# Minibinder variants against a Nocardia YbaB/EbfC family protein

The binder covered two helices of its target, a YbaB/EbfC family nucleoid-associated protein from Nocardia, along with part of a long, proline-rich tail. This surface mixed aliphatic and aromatic side chains with polar and charged ones.

Target sequence: MSTDRERIAARNARLQEAIMQVRGKVASAGGTVAVETDRNGTITDLRISQAAMSANPDQLAQVIAQCHEAARLQAQDKATELYTDQLDAPELPNPTASPGPQDSPTPPDWEELAPPMRITHTL

Starting binder, 87 residues in three helices: SAFIQYPLNLVKPLVKRKLKRLRKIASPKLKRRIRKQERKNIRTINELMEEAKKEPDALKMMEVVNANVASILRTIPRMKAVVLASQ

A model of the two together, with the target as the first chain:
């Protein structure tokens, strides 16, 4: 009934929807400012407590900007993890994933990897 | 199309961030090598974005994108291994 192409298309659509729903949310120390963004950094919620209003305006603006950047990065990381989890590629390593880092001073290094880029446009 | 552009827009900043972190601990010679590979990886991503605009078969193009992104992501642990071995 479903073809492989239809199954792949449905899976890609579900992934895209999940990525679109991702949010990052970061609060300042003490919770006086909280920023929520989507993966593009568009603010979807901003909360400023009464206690935050006692700071001078420049300080408050800097706290908001810091929370915003952190929320944007969090959303990007979550969205990227959704995408990379479905790839048939190894997870990006934290230090323990390297094959023999101590004894491979000259593994075939990254410059010998040709990317498999074959843009099969036009024959 | 926009469907294929989206994964590439996610991956490009990830690659830049990971390689920036790696350059911070690398020797000056390795910093240059990592920078060269970063430019190559980013060029590949940008070329895939342009080819996606021309390819009418979105599913075929997505397969090409996924294979290239996987290859690019594999270069990062190898760079890390070389940097750590040079310590």
């Amino acid at each position: 009934m479903s073809t492989d192409r239809e199954r792949i298309a449905a899976r890609n659509a579900r992934l895209q929807e999940a990525i679109m729903q991702v949010r990052g949310k970061v609060a300042s120390a003490g919770g006086t400012v909280a920023v929520e963004t989507d993966r593009n950094g568009t603010i979807t919620d901003l909360r400023i407590s009464q206690a935050a209003m006692s700071a001078n305006p420049d300080q408050l603006a800097q706290v908001i900007a810091q929370c915003h950047e952190a929320a944007r990065l969090q959303a990007q990381d979550k969205a990227t993890e959704l995408y990379t989890d479905q790839l048939d590629a190894p997870e990006l390593p934290n230090p323990t994933a390297s094959p023999g880092p101590q004894d491979s001073p000259t593994p075939p290094d990254w410059e010998e990897l040709a990317p498999p880029m074959r843009i099969t446009h036009t024959l | 199309s926009a469907f294929i552009q989206y994964p590439l827009n996610l991956v490009k900043p990830l690659v830049k961030r990971k390689l920036k972190r790696l350059r911070k601990i690398a020797s000056p010679k390795l910093k240059r090598r990592i920078r060269k590979q970063e430019r190559k990886n980013i060029r590949t991503i940008n070329e895939l974005m342009e080819e996606a605009k021309k390819e009418p078969d979105a599913l075929k193009m997505m397969e090409v994108v996924n294979a290239n992104v996987a290859s690019i992501l594999r270069t990062i642990p190898r760079m890390k291994a070389v940097v750590l071995a040079s310590q």

At the start, the binder's first helix lay against target Gln16, Ile19, Ala79, Thr80 and Tyr83. Its second helix met the tail around target Trp110, while its third ran from target Arg5 past Tyr83 and Leu87 to the tail.

All structures, and all judgments of whether a change strengthened, weakened or maintained binding, were computed rather than measured. Each variant was made by changing the best binder so far, called the template, and was compared with it.

1. Leu59Asn/Ser71Asn improved the modelled interface. On the third helix, Leu59 had rested against target Arg5, Ile8 and Ala9, whereas Asn59 kept the Ala9 contact and hydrogen-bonded to target Asn12. Position 71 touched target Pro116 before and after. An amide may suit this partly polar patch better than leucine, although neither change was tested alone. Both were carried forward.

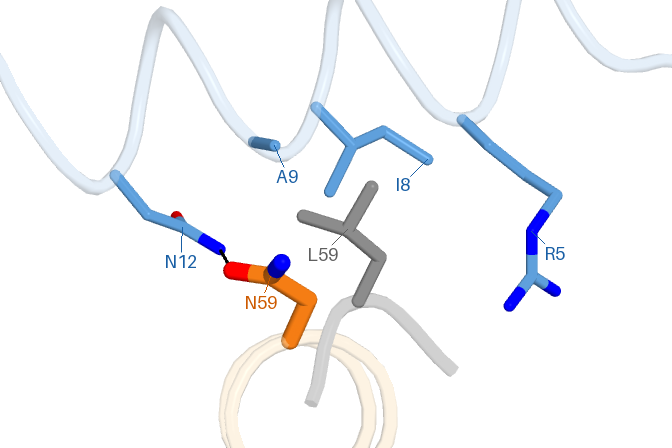
Leu59Asn, with the old side chain in gray, the new one in orange, and target Arg5, Ile8, Ala9 and Asn12 in blue. Dashes in these pictures mark polar contacts in a single prediction; some don't hold up in repeat predictions, and the text doesn't count them.

2. Leu19Ala/Ala58Phe gave a large predicted loss and was dropped. Neither Leu19, on the binder's first helix, nor Ala58, on its third, had made a steady target contact, and the variant could not be placed reliably on the target. Trimming a leucine might loosen the binder's own packing, and an added ring might crowd its surroundings.

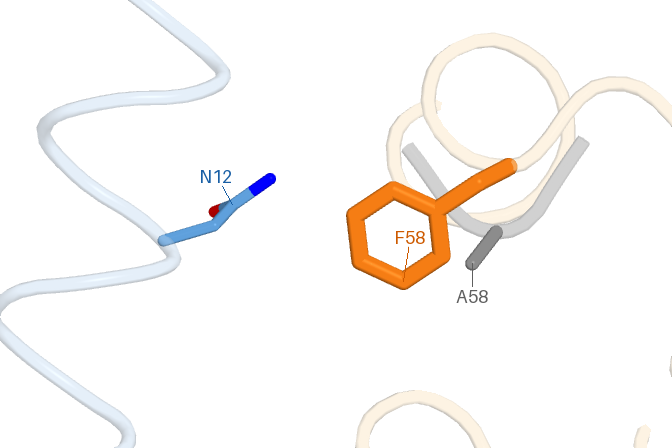
Ala58Phe beside target Asn12.

3. With Leu14Gln, computed binding went down, and leucine stayed. This first-helix position lay against target Thr80 with either side chain, but a salt bridge from binder Glu63 to target Arg11 disappeared. Leucine probably made a better partner for the threonine methyl group than glutamine, whose amide is costly to remove from water.

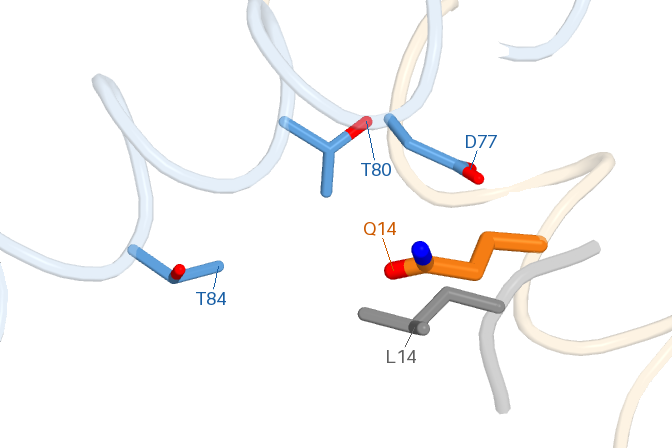
Leu14Gln with target Asp77, Thr80 and Thr84.

4. Val64Lys was a much poorer predicted binder and was set aside. The third-helix valine had nestled against target Arg118 and Ile119, but lysine found no steady partner. The binder shifted, and its Arg33 and Glu47 lost their salt bridges to target Glu111 and Arg118, respectively. The site seemed to prefer a compact, nonpolar side chain, and a positive charge near the target arginine may have added repulsion.

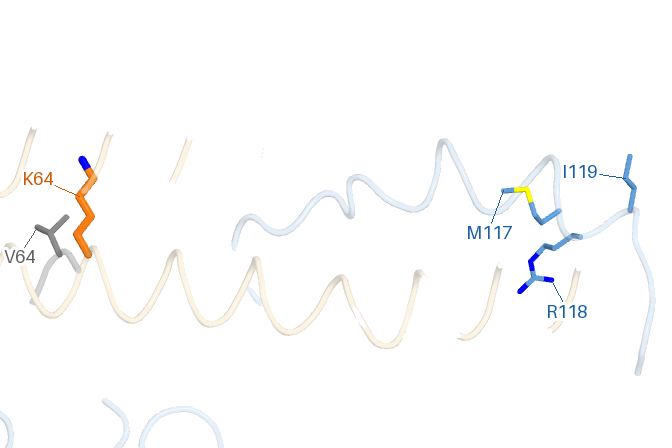
Val64Lys near target Met117, Arg118 and Ile119.

5. Ala58Phe alone made the modelled interface deteriorate and was not kept. Unlike alanine, the ring reached target Asn12, but binder Glu47, Glu55 and Lys60 lost contacts with target Arg118 or Ile119. Its bulk may have disturbed the fit against the tail. The loss was smaller than in variant 2, suggesting that Leu19Ala had added harm there, by itself or in combination.

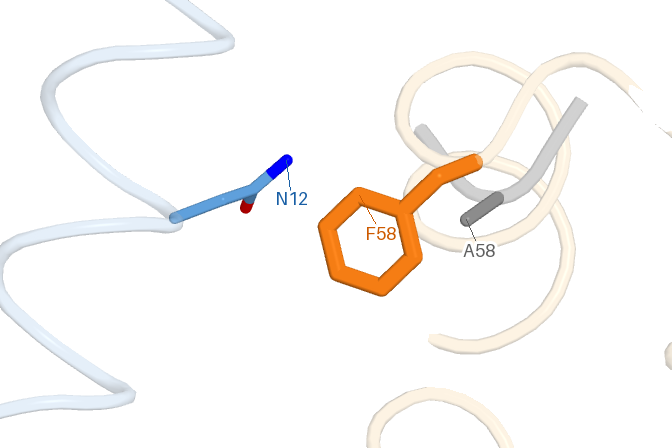
Ala58Phe and target Asn12.

6. Thr44Leu/Met62Lys was far less likely to bind, by the model, and the template stood. Thr44, on the second helix, had only grazed target Arg118, while Met62, on the third, had lain against target Asn12. No dependable bound arrangement emerged. Putting a charge in place of the interfacial methionine was one possible cause, but the two changes could not be separated.

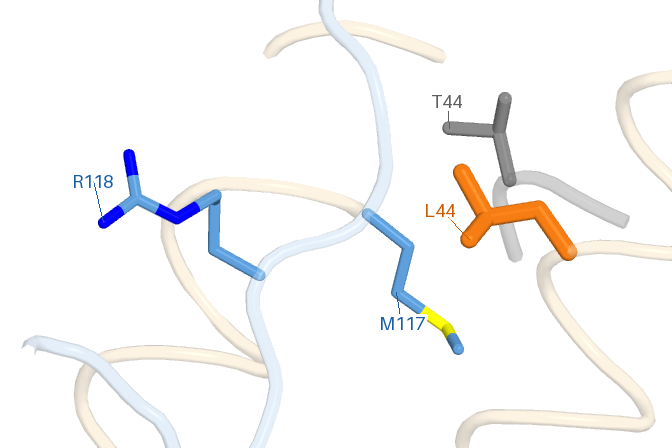
Thr44Leu near target Met117 and Arg118.

7. Pro7Tyr sent computed binding sharply down and was discarded. The first-helix proline had sat against target Tyr83, and the variant's position on the target was too uncertain to assign new contacts. A large, rigid aromatic side chain may not have fitted beside the target's own ring.

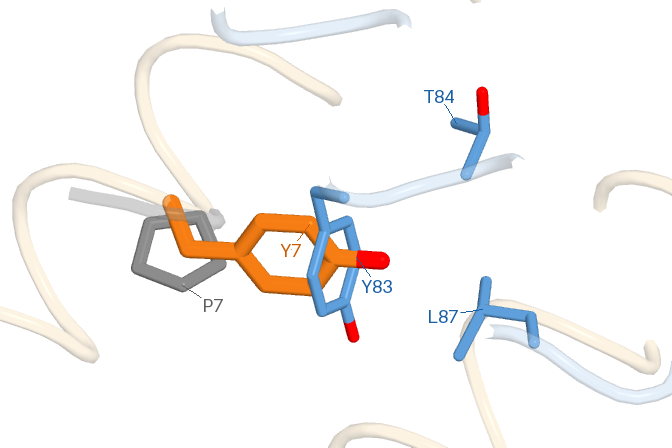
Pro7Tyr, with the variant laid onto the earlier design's pose, beside target Tyr83, Thr84 and Leu87.

8. Lys60Glu brought a predicted gain. On the third helix, lysine had leaned on target Ile119, whereas glutamate formed a salt bridge with target Arg5. Binder Tyr6 also gained contact with target Ile19 and a hydrogen bond to the backbone of target Arg39, although some tail contacts were lost. Matching the arginine's charge plausibly helped seat the binder along the target's first helix. This variant became the template.

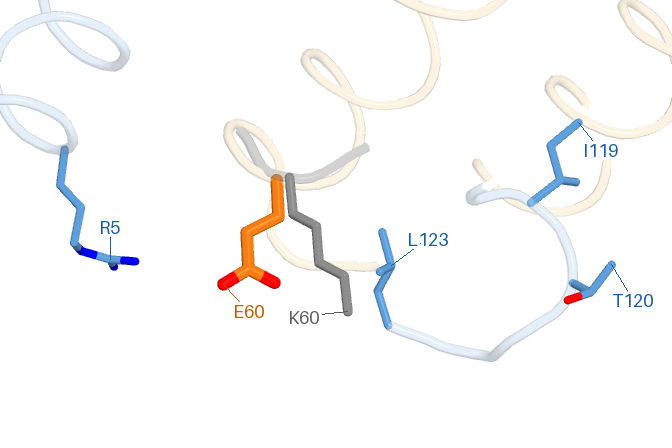
Lys60Glu with target Arg5, Ile119, Thr120 and Leu123.

9. With Val64Tyr, the modelled interface deteriorated greatly, so valine remained. Tyrosine only brushed target Pro116, Arg118 and Thr120, where valine had fitted against Arg118 and Ile119. Binder Tyr6 lost its hydrogen bond to the target backbone, and binder Met62 left target Asn12. Together with variant 4, this suggested a site intolerant of larger side chains, charged or not.

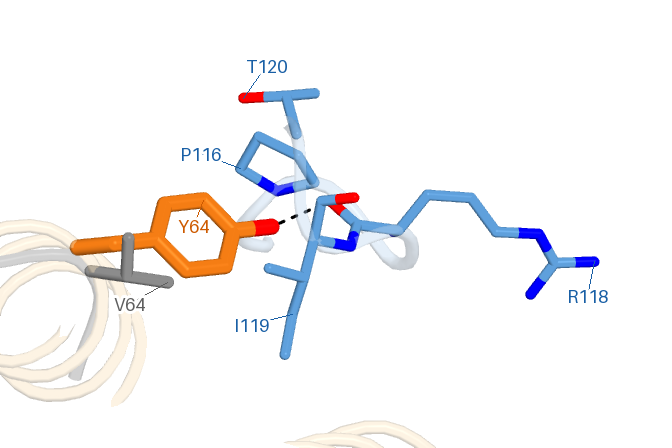
Val64Tyr among target Pro116, Arg118, Ile119 and Thr120.

10. Asn46Asp left computed binding about the same and was not adopted. Neither side chain at this second-helix position had a lasting target contact, so the added charge presumably had little to act on. A new contact between binder Leu10 and target Thr80 brought no evident benefit.

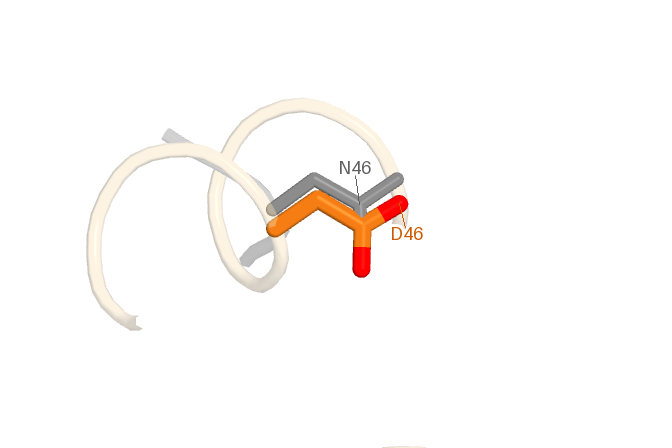
Asn46Asp, with no target residue close enough to be drawn.

11. Pro7Leu was a better predicted binder and became the template. Leucine kept the contact with target Tyr83, while binder Phe3, Leu14 and Leu73 gained contacts with target Ile19, Thr80 and Thr84, respectively. A few others lapsed, including binder Val64 with target Arg118. Leucine may have supplied nonpolar surface without tyrosine's bulk, and replacing proline may also have made the helix more regular.

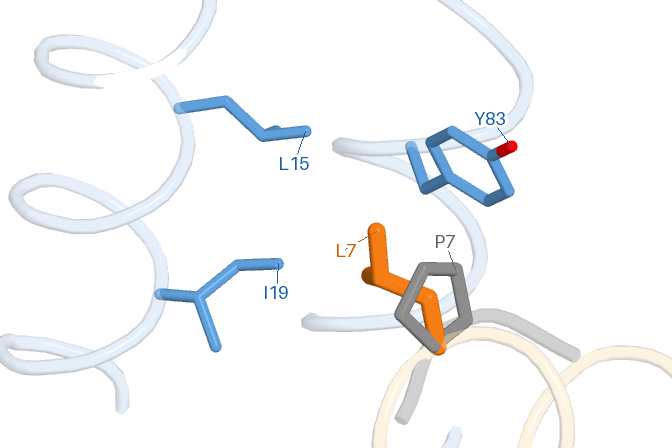
Pro7Leu with target Leu15, Ile19 and Tyr83.

12. Ile34Tyr produced no clear predicted gain or loss, and isoleucine was retained. Both side chains reached from the second helix to target Trp110, which binder Arg78 now touched as well. The tail tryptophan apparently accepted an aliphatic or an aromatic neighbor equally well.

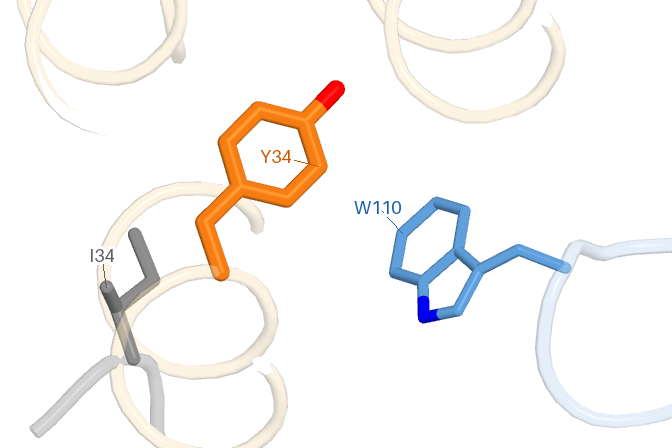
Ile34Tyr against target Trp110.

13. Gln37Glu/Val82Leu was about as likely to bind as the template, by the model, and was not carried forward. Gln37, on the second helix, had hydrogen-bonded to target Trp110, and Val82, on the third, had touched the same residue. Neither replacement held a steady contact. The binder shifted, its Arg33 and Ile34 also left the tryptophan, and the salt bridge to target Glu111 broke. The even outcome suggested that this patch contributed little.

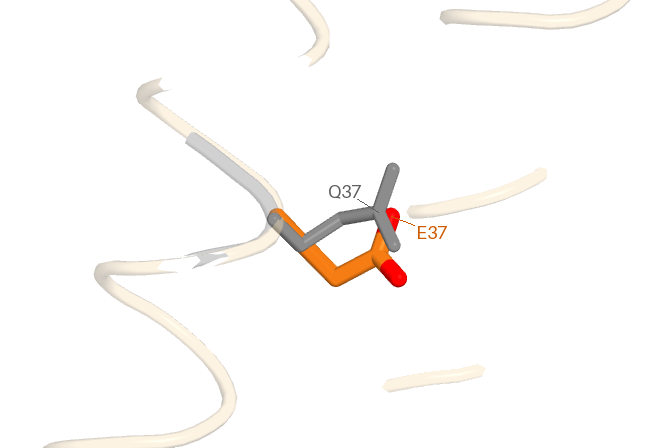
Gln37Glu, with the old binder laid onto the new pose and no target residue near enough to be drawn.

14. Tyr6Lys/Met62Arg caused a large predicted loss and was rejected. On the first helix, Tyr6 had contacted target Ile19, Arg39 and Ala79 and hydrogen-bonded to the Arg39 backbone, while binder Met62 had met target Asn12. The variant gave no trustworthy complex. Positive charges may have been unwelcome on a surface already bearing arginines. As in variant 6, a basic residue replaced Met62, but neither variant isolated its effect.

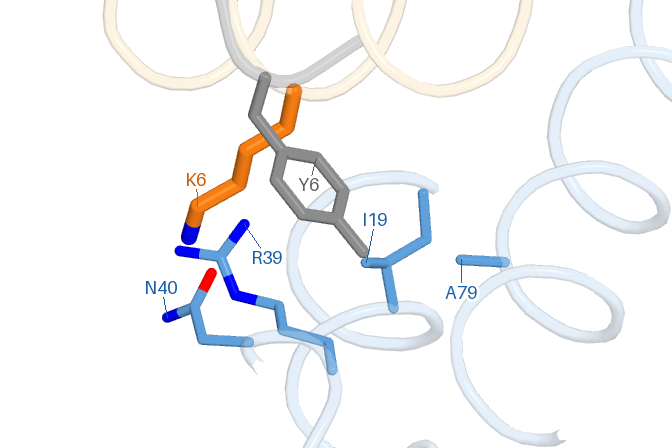
Tyr6Lys, with the variant laid onto the earlier design's pose, near target Ile19, Arg39, Asn40 and Ala79.

15. Leu10His lowered computed binding, leaving the template unchanged. The first-helix leucine had spanned target Gln76 and Ala79, whereas histidine touched only Gln76. Binder Tyr6 also parted from target Ile19, and binder Leu14 from target Thr80. A flat, polar ring probably fitted the surface around the alanine less well, unsettling its neighbors.

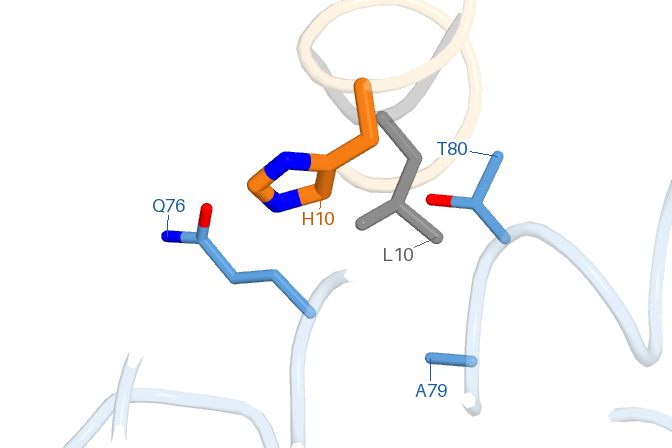
Leu10His with target Gln76, Ala79 and Thr80.

16. After Ala81Ser, the modelled interface was about as good as before, and alanine was kept. Neither residue, near the end of the third helix, engaged the target steadily, which may explain the tolerance. Contacts gained elsewhere, including a hydrogen bond from binder Lys54 to target His121, brought no clear advantage.

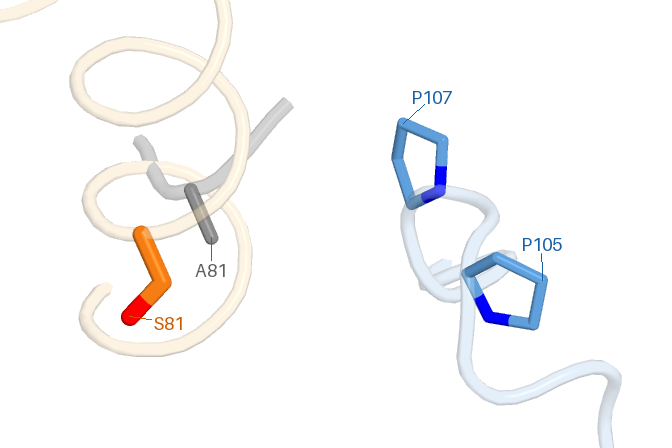
Ala81Ser near target Pro105 and Pro107.

17. Val11Leu was a comparable predicted binder and did not replace the template. Either first-helix side chain lay against target Tyr83. Binder Arg78 gained contact with target Trp110, while binder Leu14 and Glu63 lost theirs with target Thr80 and Arg11. There seemed to be room for an extra carbon, but no reward for it.

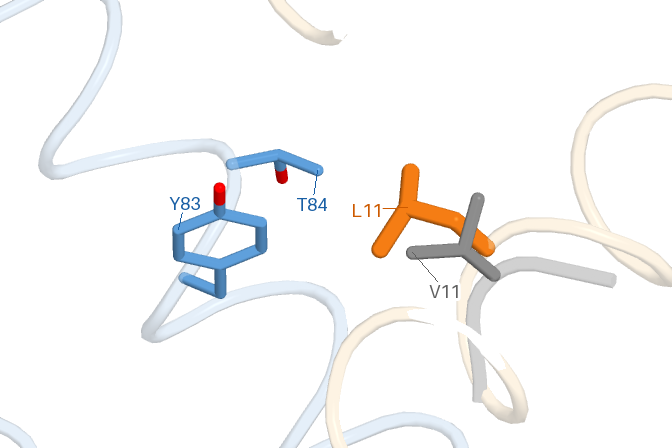
Val11Leu beside target Tyr83 and Thr84.

The best design overall was variant 11, carrying Pro7Leu/Leu59Asn/Lys60Glu/Ser71Asn. It was a far better predicted binder than the starting design, and its interface was modelled with confidence.

Final sequence: SAFIQYLLNLVKPLVKRKLKRLRKIASPKLKRRIRKQERKNIRTINELMEEAKKEPDANEMMEVVNANVANILRTIPRMKAVVLASQ

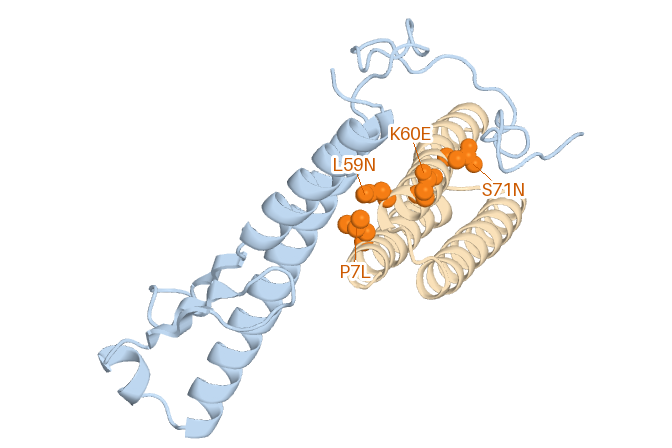
The whole final complex, with the target in pale blue, the binder in pale orange and the side chains that differ from the start as orange spheres.

The predictions favored a largely nonpolar face on the binder's first helix, laid across target Ile19, Ala79, Thr80 and Tyr83. Aromatic Phe3 and Tyr6 covered one end, followed by leucine at positions 7, 10 and 14, with valine or leucine at 11. On the third helix they favored polar complementarity: Glu60, which paired with target Arg5 when introduced, and Asn59 facing target Asn12, though it was tested only with Asn71. Binder Glu63 and Asn66, never varied, completed the polar contacts at target Arg11 and Tyr83. The contacts around target Trp110 appeared more dispensable.

The predictions disfavored polar replacements at binder positions 10 and 14, aromatic bulk at 7 and 58, and long or bulky side chains in place of Val64. Basic residues at 6 and 62 and trimming binder Leu19 also looked unfavorable, although that evidence came only from paired changes.